The target was a bacterial DUF433 domain-containing protein.

Target sequence: MSRPPRILRKPGVCGGDACVRGTRIPVWTLVRMRQLGVPEAEILRSYPSLRAADLAHAWTYAEAHREQIEQAIRENEEDE

Starting nanobody, numbered sequentially along the chain: QVQLQESGGGLVQPGGSLRLSCAASGFTFKYRDMYWVRQAPEKGLEWVSTIKLLSLKTYYKDSVKGRFTVSRDNAKNTLYLQMNSLKPEDAAQYYCATMSQDDDENDYRGQGTQVTVSS

Here is the predicted structure of the unmutated complex.
Amino acid sequence: MSRPPRILRKPGVCGGDACVRGTRIPVWTLVRMRQLGVPEAEILRSYPSLRAADLAHAWTYAEAHREQIEQAIRENEEDE
Amino acid sequence: QVQLQESGGGLVQPGGSLRLSCAASGFTFKYRDMYWVRQAPEKGLEWVSTIKLLSLKTYYKDSVKGRFTVSRDNAKNTLYLQMNSLKPEDAAQYYCATMSQDDDENDYRGQGTQVTVSS
């Protein structure tokens, strides 16, 4: 019997984007903050519900789902 | 503790302009999506506009596109809504809001500021 994954996609939560379990914090947001040079300590201070392990799971998820995450970033930076 | 305080409402003639402000505290403002909703008498809450974290992207209800501009000053922890070409149907109590980061909590919103449009 396996534990629920730390990264989930739920309809109606985060617009269907992959999020850290129990939060509305999308993986693509965390990836984008990292791309912009935001240190992990600052991310954790800004999102008190996150632990360092959650970031590690988010990075692993992003590596396994590169196109999904890249598309989500593009959709949230492009004009309508 | 999340706190949001709207200001800048008032009475304006049709075609006029107002700029709403929302002072935010109790969270890292620049890393939160922010939005404006409004409520006219005897109506439900109506979404108006959203601005993504860091000012990445903005979204507008169709009826306000081209007339309203949402913006943010992340250094001052302040959200803005510039409302131009105001119409009587824009009259409402305006609230700034942000989603809780926990998926089992309600969104946060302030007390609101009243916009009245009349000749």
């Amino acid at each position: 019997m396996s534990r629920p994954p730390r990264i989930l996609r739920k309809p109606g939560v985060c617009g269907g984007d992959a999020c850290v379990r129990g939060t509305r914090i999308p993986v693509w947001t965390l990836v984008r903050m990292r791309q912009l040079g935001v240190p992990e300590a600052e991310i954790l201070r800004s999102y008190p519900s996150l632990r360092a392990a959650d970031l590690a799971h988010a990075w692993t998820y992003a590596e396994a789902h590169r196109e999904q995450i890249e598309q989500a970033i593009r959709e949230n930076e492009e004009d309508e | 503790q999340v706190q949001l305080q709207e200001s800048g409402g008032g009475l304006v003639q049709p075609g006029g302009s107002l700029r709403l402000s929302c002072a935010a505290s109790g969270f890292t403002f620049k890393y939160r999506d922010m939005y404006w909703v409004r409520q006219a008498p005897e109506k439900g809450l109506e979404w108006v506009s959203t601005i993504k974290l860091l000012s990445l992207k903005t979204y507008y209800k169709d009826s306000v596109k081209g007339r309203f501009t949402v913006s943010r000053d992340n250094a001052k922890n302040t959200l803005y809504l510039q409302m131009n070409s105001l119409k009587p149907e824009d009259a409402a109590q305006y609230y700034c809001a942000t989603m809780s980061q926990d998926d089992d909590e309600n969104d946060y919103r302030g007390q609101g500021t009243q916009v009245t449009v009349s000749s």

All structures and binding effects described here were computed rather than measured.

The first step was L53Q/M99E/Q101M. In the binder's CDR2 loop, L53 rested on target T29. In CDR3, M99 lay against target R24, while Q101 made a backbone-to-backbone hydrogen bond with that arginine and touched target I25 and Y47. Our model estimated that the replacements greatly boosted binding, and this variant became the current lead.

Q53 now hydrogen-bonded to target Y47, E99 only grazed R24, and M101 kept the glutamine's contacts. CDR2 gained contacts with target R32 and M33 through L54, while losing some others. Methionine may have suited the greasy I25/Y47 surface better, but no replacement could be credited alone.

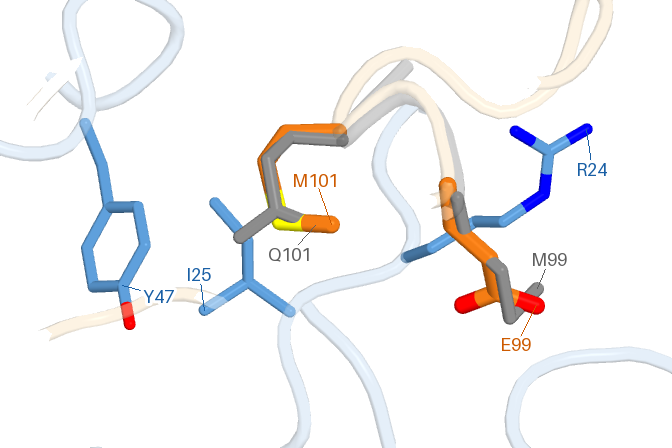
Q101M and M99E beside target R24, I25 and Y47, with old side chains gray, new ones orange and target residues blue. The close-ups each come from a single predicted structure, whose polar contacts are dashed; the text counts only contacts that most of the models share.

Next came L54N/E105R. Binder L54 nestled against target R32, M33, L36 and E77, and the backbone of E105 hydrogen-bonded to target R24. With these replacements, the binder was predicted to bind much less readily, and the current lead stayed. No reliable pose emerged. A polar amide on a largely hydrophobic patch, or a new positive charge near R24, could have been responsible.

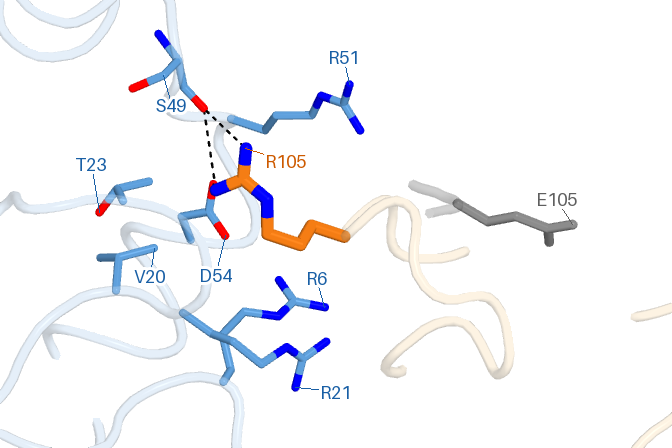
E105R, with the old binder laid onto the new pose, near target residues including R21, T23, S49 and R51.

D102E lengthened a CDR3 aspartate that hydrogen-bonded to target S49 and, through its backbone, to target R24. By the prediction, this probably impaired binding severely, so it was dropped. The model could not place the binder with confidence. Since the charge was unchanged, the extra methylene was the likely problem, suggesting that the site beside S49 suited a short side chain.

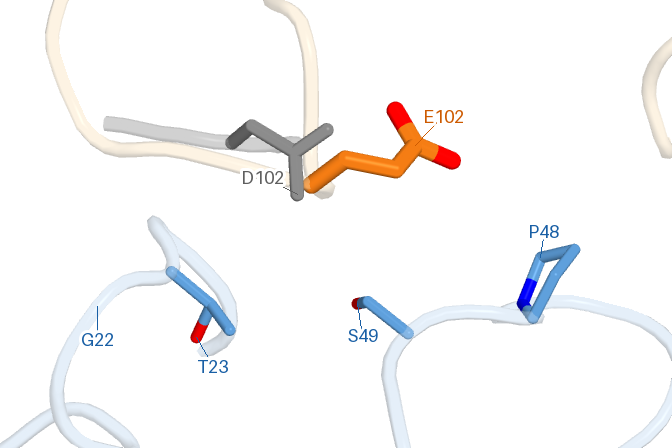
D102E beside target G22, T23, P48 and S49.

R32T replaced the binder's own R32, a CDR1 residue that only brushed target Y47. One would expect this variant to bind far more weakly than the current lead, and it was set aside. Its position on the target was uncertain. So faint a contact did not explain the loss, although the arginine might have supported the binder's loops or contributed useful charge.

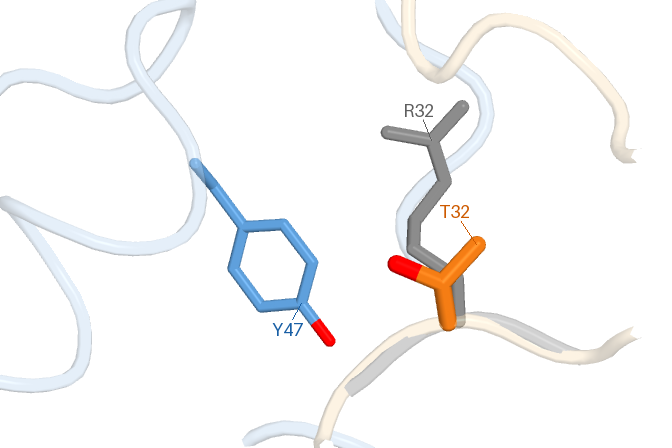
Binder R32T beside target Y47.

The following step was T28A/Y31N/L54V. Binder T28 touched target S46, and L54 occupied the patch around target M33. Binder Y31 lay across target M33, V38, E42 and S46, hydrogen-bonding to E42 and, through its backbone, to target Y47. Our model estimated that the trio sharply diminished binding, and it was not kept. There was no dependable structure to inspect. All three side chains had shrunk, so lost packing was plausible, though their shares could not be separated.

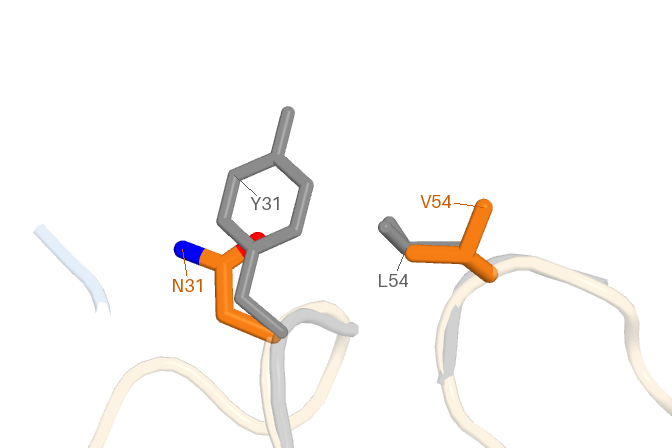
Y31N and L54V, with the old binder laid onto the new pose.

L56G removed a CDR2 side chain that had no lasting target contact in the current lead. The binder was now predicted to bind more readily, and the replacement was carried forward. G56 made no steady contact either, so the contacts offered no explanation. Glycine permits backbone angles that leucine disfavors, which may have helped the loop settle.

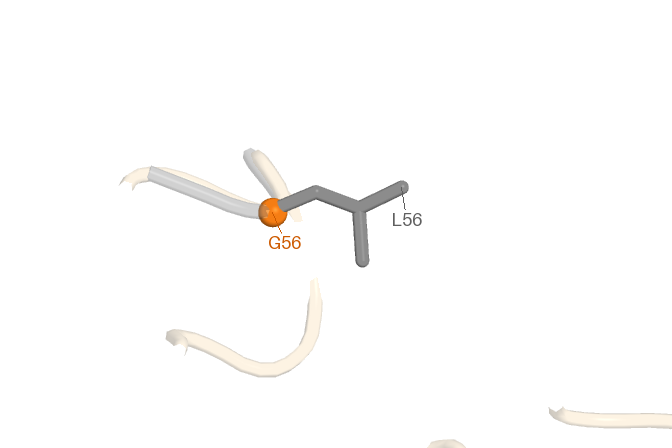
L56G, with the old binder superimposed on the new pose.

Y31H/N106S changed the tyrosine lying across target M33, V38, E42 and S46, along with a CDR3 asparagine that had no regular partner on the target. According to the calculation, the pair probably impaired binding greatly, and the current lead stood. No convincing pose was found. Histidine, being smaller and more polar, may have covered the tyrosine's patch poorly, though N106S could also have contributed.

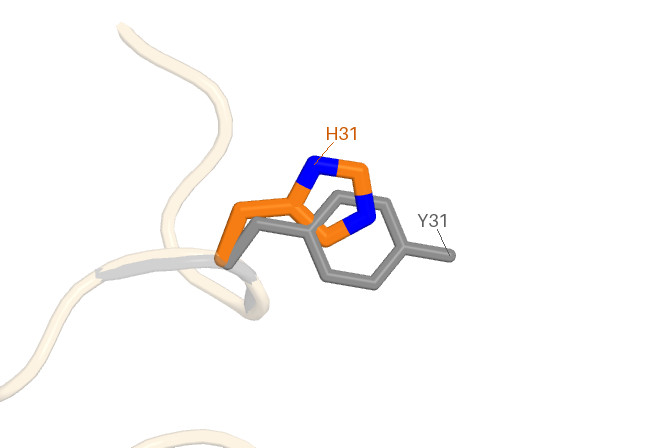
Y31H, with the old binder laid onto the new pose.

In Y59L/D102N, binder Y59 had no consistent target contact, while D102 held its hydrogen bonds to target R24 and S49. One would expect this variant to bind more tightly, and it became the current lead.

N102 kept both bonds, so they apparently did not need a negative charge, and L59 still had no steady partner. Elsewhere, binder K52 gained a hydrogen bond to target N76 and E99 settled against R24, while T28 lost a hydrogen bond to target S46 and L54 left target E77. Which replacement brought the gain was unresolved.

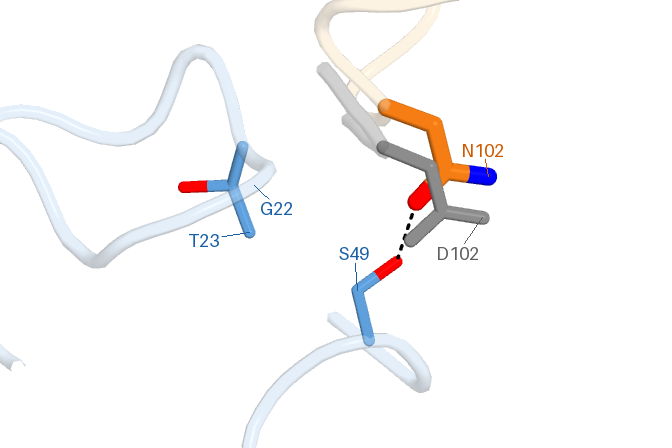
D102N beside target G22, T23 and S49.

T28A/Q53G altered the threonine resting on target S46 and the glutamine hydrogen-bonded to target Y47. Our model estimated that this diminished binding, so neither replacement was retained. A28 still touched S46, but G53 had no stable contact, and binder Y31 also lost its backbone bond to Y47. Weaker anchoring at that target tyrosine seemed the likeliest cause, although Q53G was not tried alone.

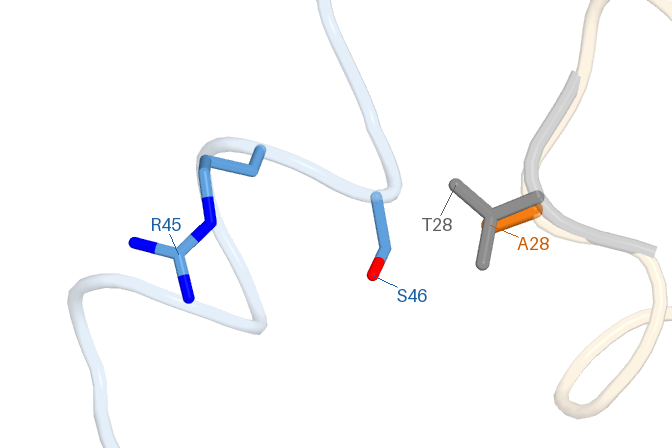
T28A beside target R45 and S46.

L54G took away the leucine side chain that lay against target R32 and M33. Without it, the binder was predicted to bind far less readily, and the current lead kept L54. The model did not settle on a pose. This single replacement suggested that nonpolar bulk mattered here, presumably to cover the methionine and the arginine's hydrocarbon stem. Glycine had helped just two positions away, where the leucine had no steady contact to lose.

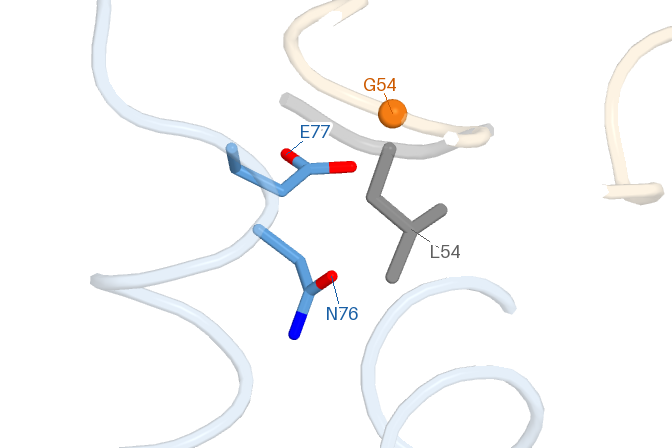
L54G, with the old binder laid onto the new pose, near target N76 and E77.

R32E reversed the charge of the binder arginine that grazed target Y47. On the model's evidence, it probably impaired binding badly, and it was discarded. E32 grazed Y47 too. Binder Y31 and M101 gained some packing, but E99 and N102 lost contacts with target R24, and D103 lost its salt bridge to target K10. With both threonine and glutamate faring poorly, the arginine seemed to act indirectly, perhaps by helping to position CDR3.

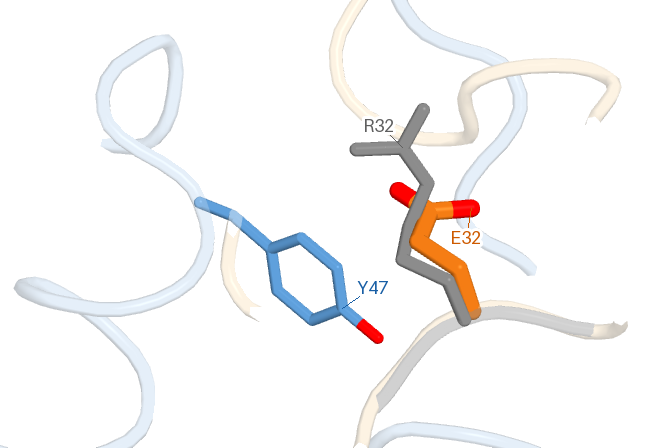
Binder R32E beside target Y47.

E99W/S100W/D103S lay wholly in CDR3. Binder E99 leaned on target R24, and the backbone of S100 hydrogen-bonded to it. D103 formed the salt bridge with target K10, touched target G22 and T23, and made backbone bonds to G22 and R24. One would expect this variant to bind much more weakly than the current lead, which was retained. No trustworthy pose resulted. Adjacent tryptophans may have crowded the closely paired loops, and serine could not have supplied the salt bridge.

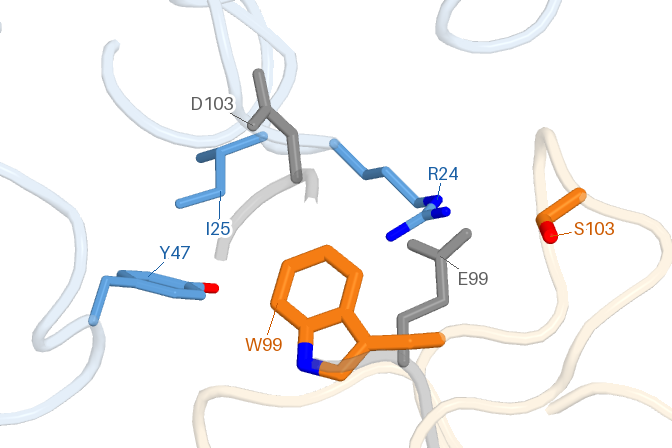
D103S and E99W, with the old binder laid onto the new pose, near target R24, I25 and Y47.

Y31F/N102D removed the hydroxyl from the tyrosine bonded to target E42 and restored aspartate at the position bonded to target R24 and S49. Our model estimated that binding was essentially unchanged, and the current lead stayed.

F31 lost the E42 hydrogen bond but preserved the packing and the backbone bond to target Y47. D102 kept both of its bonds, and binder T28 regained one to target S46. Unless the replacements offset each other, the aromatic ring mattered more than its hydroxyl, and position 102 accepted either aspartate or asparagine.

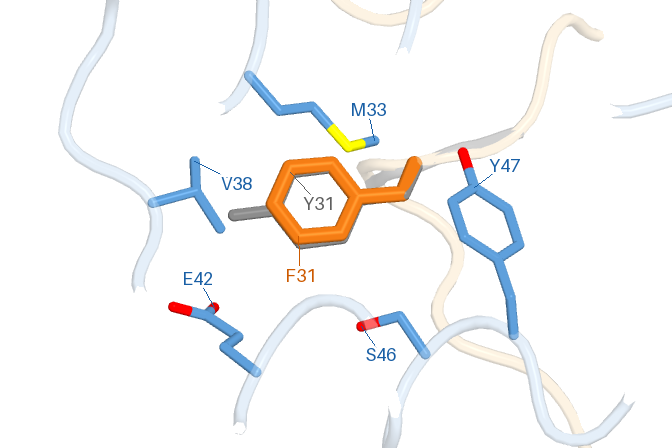
Y31F among target M33, V38, E42, S46 and Y47.

Q53I/K57R/N102S changed three hydrogen-bonding residues: Q53 reached target Y47, K57 the backbone of target E75, and N102 target R24 and S49. So altered, the binder was predicted to bind less readily, and the variant was left behind.

R57 kept its bond, but I53 only skimmed target T29, Y47 and N76, and S102 no longer bonded to S49. Binder S55 also traded its bonds to target E77 for one to N76, which K52 released. Isoleucine's side chain cannot hydrogen-bond and serine may have been too short, so either could have contributed.

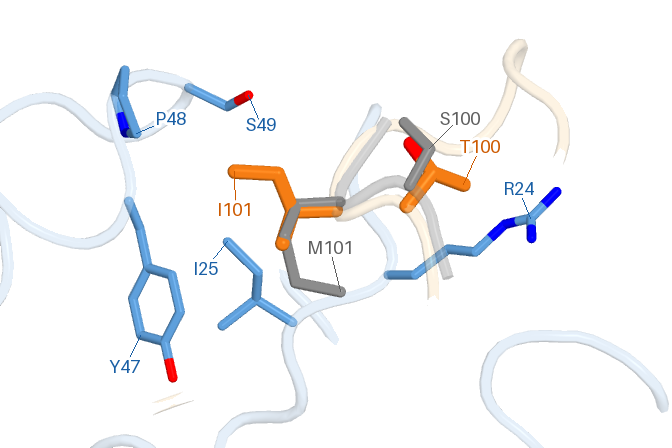
K57R and Q53I near target residues including T29, Y47, E75 and N76.

E99T/S100T/M101I changed consecutive residues running along target R24, with M101 also covering target I25 and Y47. As modelled, this probably impaired binding, and it was not adopted.

T99 lost steady contact, T100 touched R24 without the former backbone bond, and I101 kept the methionine's contacts. Farther along, binder N102 lost its backbone bond to R24 and D103 its salt bridge to target K10. The new side chains all branched next to the backbone, which together may have distorted the loop.

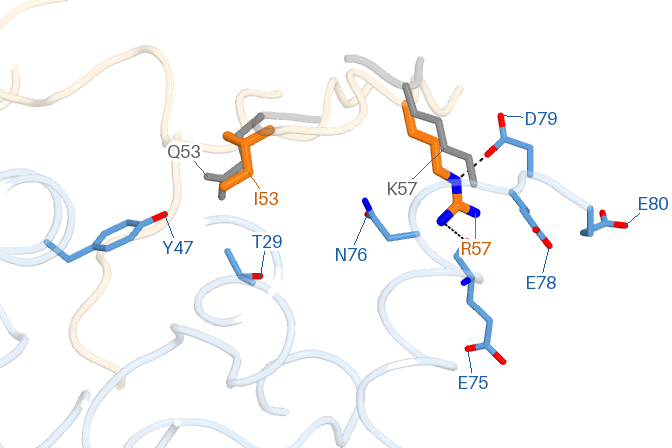
M101I and S100T beside target R24, I25, Y47, P48 and S49.

Y31N/D103E involved the ring lying over target M33 and V38 and the aspartate that engaged target K10, G22, T23 and R24. One would expect this variant to bind far more weakly, and the current lead was unchanged.

N31 hydrogen-bonded to target S46 and contacted Y47, but gave up M33, V38 and E42. E103 kept the salt bridge and backbone bonds yet lost T23, and neighboring N102 lost its bond to target S49. Both the missing ring and the longer acid could have been costly.

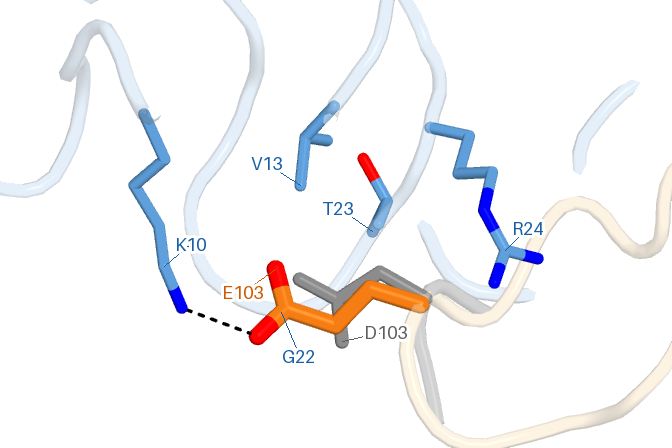
D103E among target K10, V13, G22, T23 and R24.

Y31K/N102E/D103W revisited those two positions and added the asparagine bonded to target R24 and S49. Our model estimated that the combination greatly diminished binding, and it was rejected. The binder could not be placed reliably. Lysine lacked the flat ring, glutamate at 102 had already fared poorly alone, and tryptophan offered no negative charge to target K10, so each was a plausible cause.

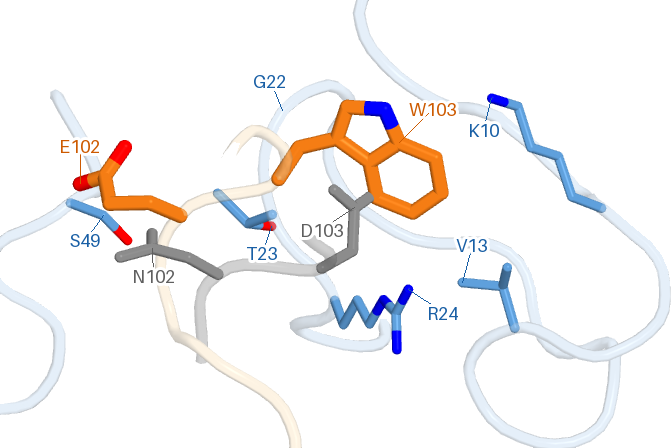
D103W and N102E near target K10, V13, G22, T23, R24 and S49.

T28F/K52R enlarged the threonine touching target S46 and the lysine hydrogen-bonded to target N76. The resulting binder was predicted to bind much less readily and was not taken forward. F28 lay against target R45 and S46, and R52 kept the N76 bond. However, binder K30 lost its salt bridge to target E42, and E99 its packing against target R24. The added bulk may have nudged the loops away from these partners.

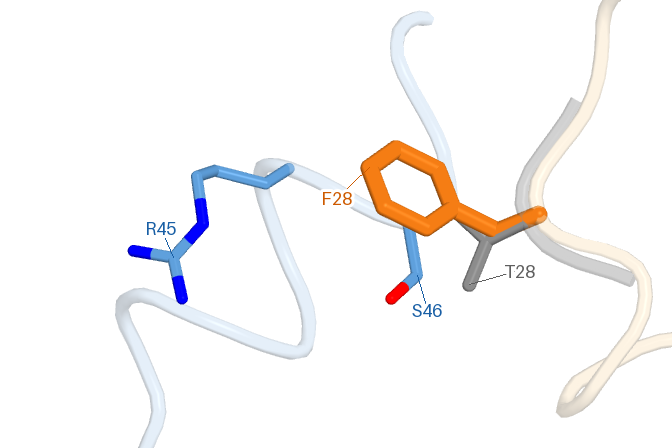
T28F beside target R45 and S46.

In T28Y/K57R/M101T, the old residues contacted, respectively, target S46, the backbone of target E75, and target R24, I25 and Y47. By the prediction, these replacements probably impaired binding substantially, and the current lead remained.

All three new residues kept those contacts, and binder E99 gained a salt bridge with R24, but K30 again lost its bridge to target E42. That loss had now accompanied both aromatic replacements at 28, hinting that a ring there disturbed CDR1. Threonine at 101 also offered less hydrophobic surface, and neither effect was isolated.

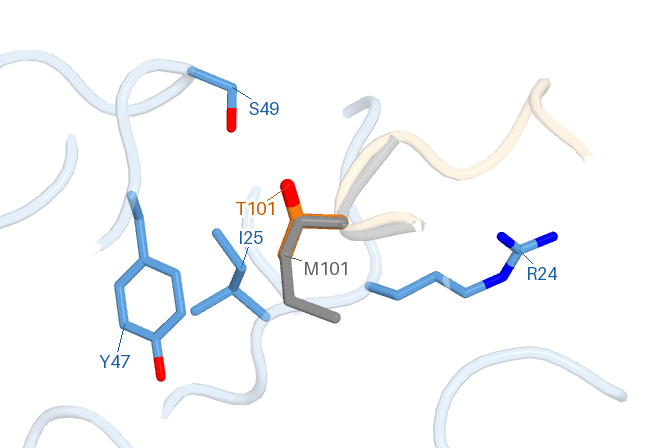
M101T beside target R24, I25, Y47 and S49.

The best design overall therefore carried L53Q/L56G/Y59L/M99E/Q101M/D102N. It was predicted to bind far better than the starting nanobody, with a confidently modelled interface.

Final sequence: QVQLQESGGGLVQPGGSLRLSCAASGFTFKYRDMYWVRQAPEKGLEWVSTIKQLSGKTLYKDSVKGRFTVSRDNAKNTLYLQMNSLKPEDAAQYYCATESMNDDENDYRGQGTQVTVSS

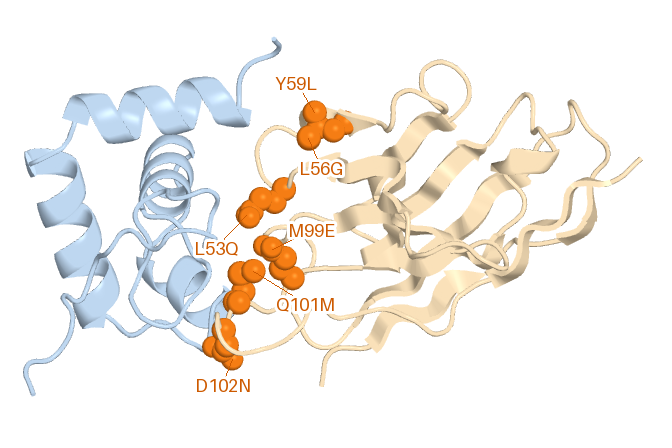
The whole final complex, with the target pale blue, the binder pale orange and the side chains that differ from the start shown as orange spheres.

Taken together, the predictions favored a binder that covered the surface around target M33 with tyrosine or phenylalanine at 31 and leucine at 54. Polar contacts surrounded this patch: binder K30 paired with target E42, Q53 with target Y47, and K52, S55 and K57 with the target's E75 to E77 stretch. The predictions also favored arginine at binder position 32 and glycine at 56, although neither had much direct contact.

In CDR3, they favored a backbone able to hydrogen-bond along target G22 and R24, with methionine at 101 over target I25 and Y47, asparagine or aspartate at 102 beside target S49, and aspartate at 103 facing target K10. The clearest things to avoid, each tested alone, were glutamate at 102, glycine at 54, and threonine or glutamate at 32. Combined replacements also argued, less directly, against smaller polar or charged residues at 31, aromatic rings at 28, loss of the hydrogen-bonding side chain at 53, and runs of bulky or backbone-restricting residues at 99 to 101.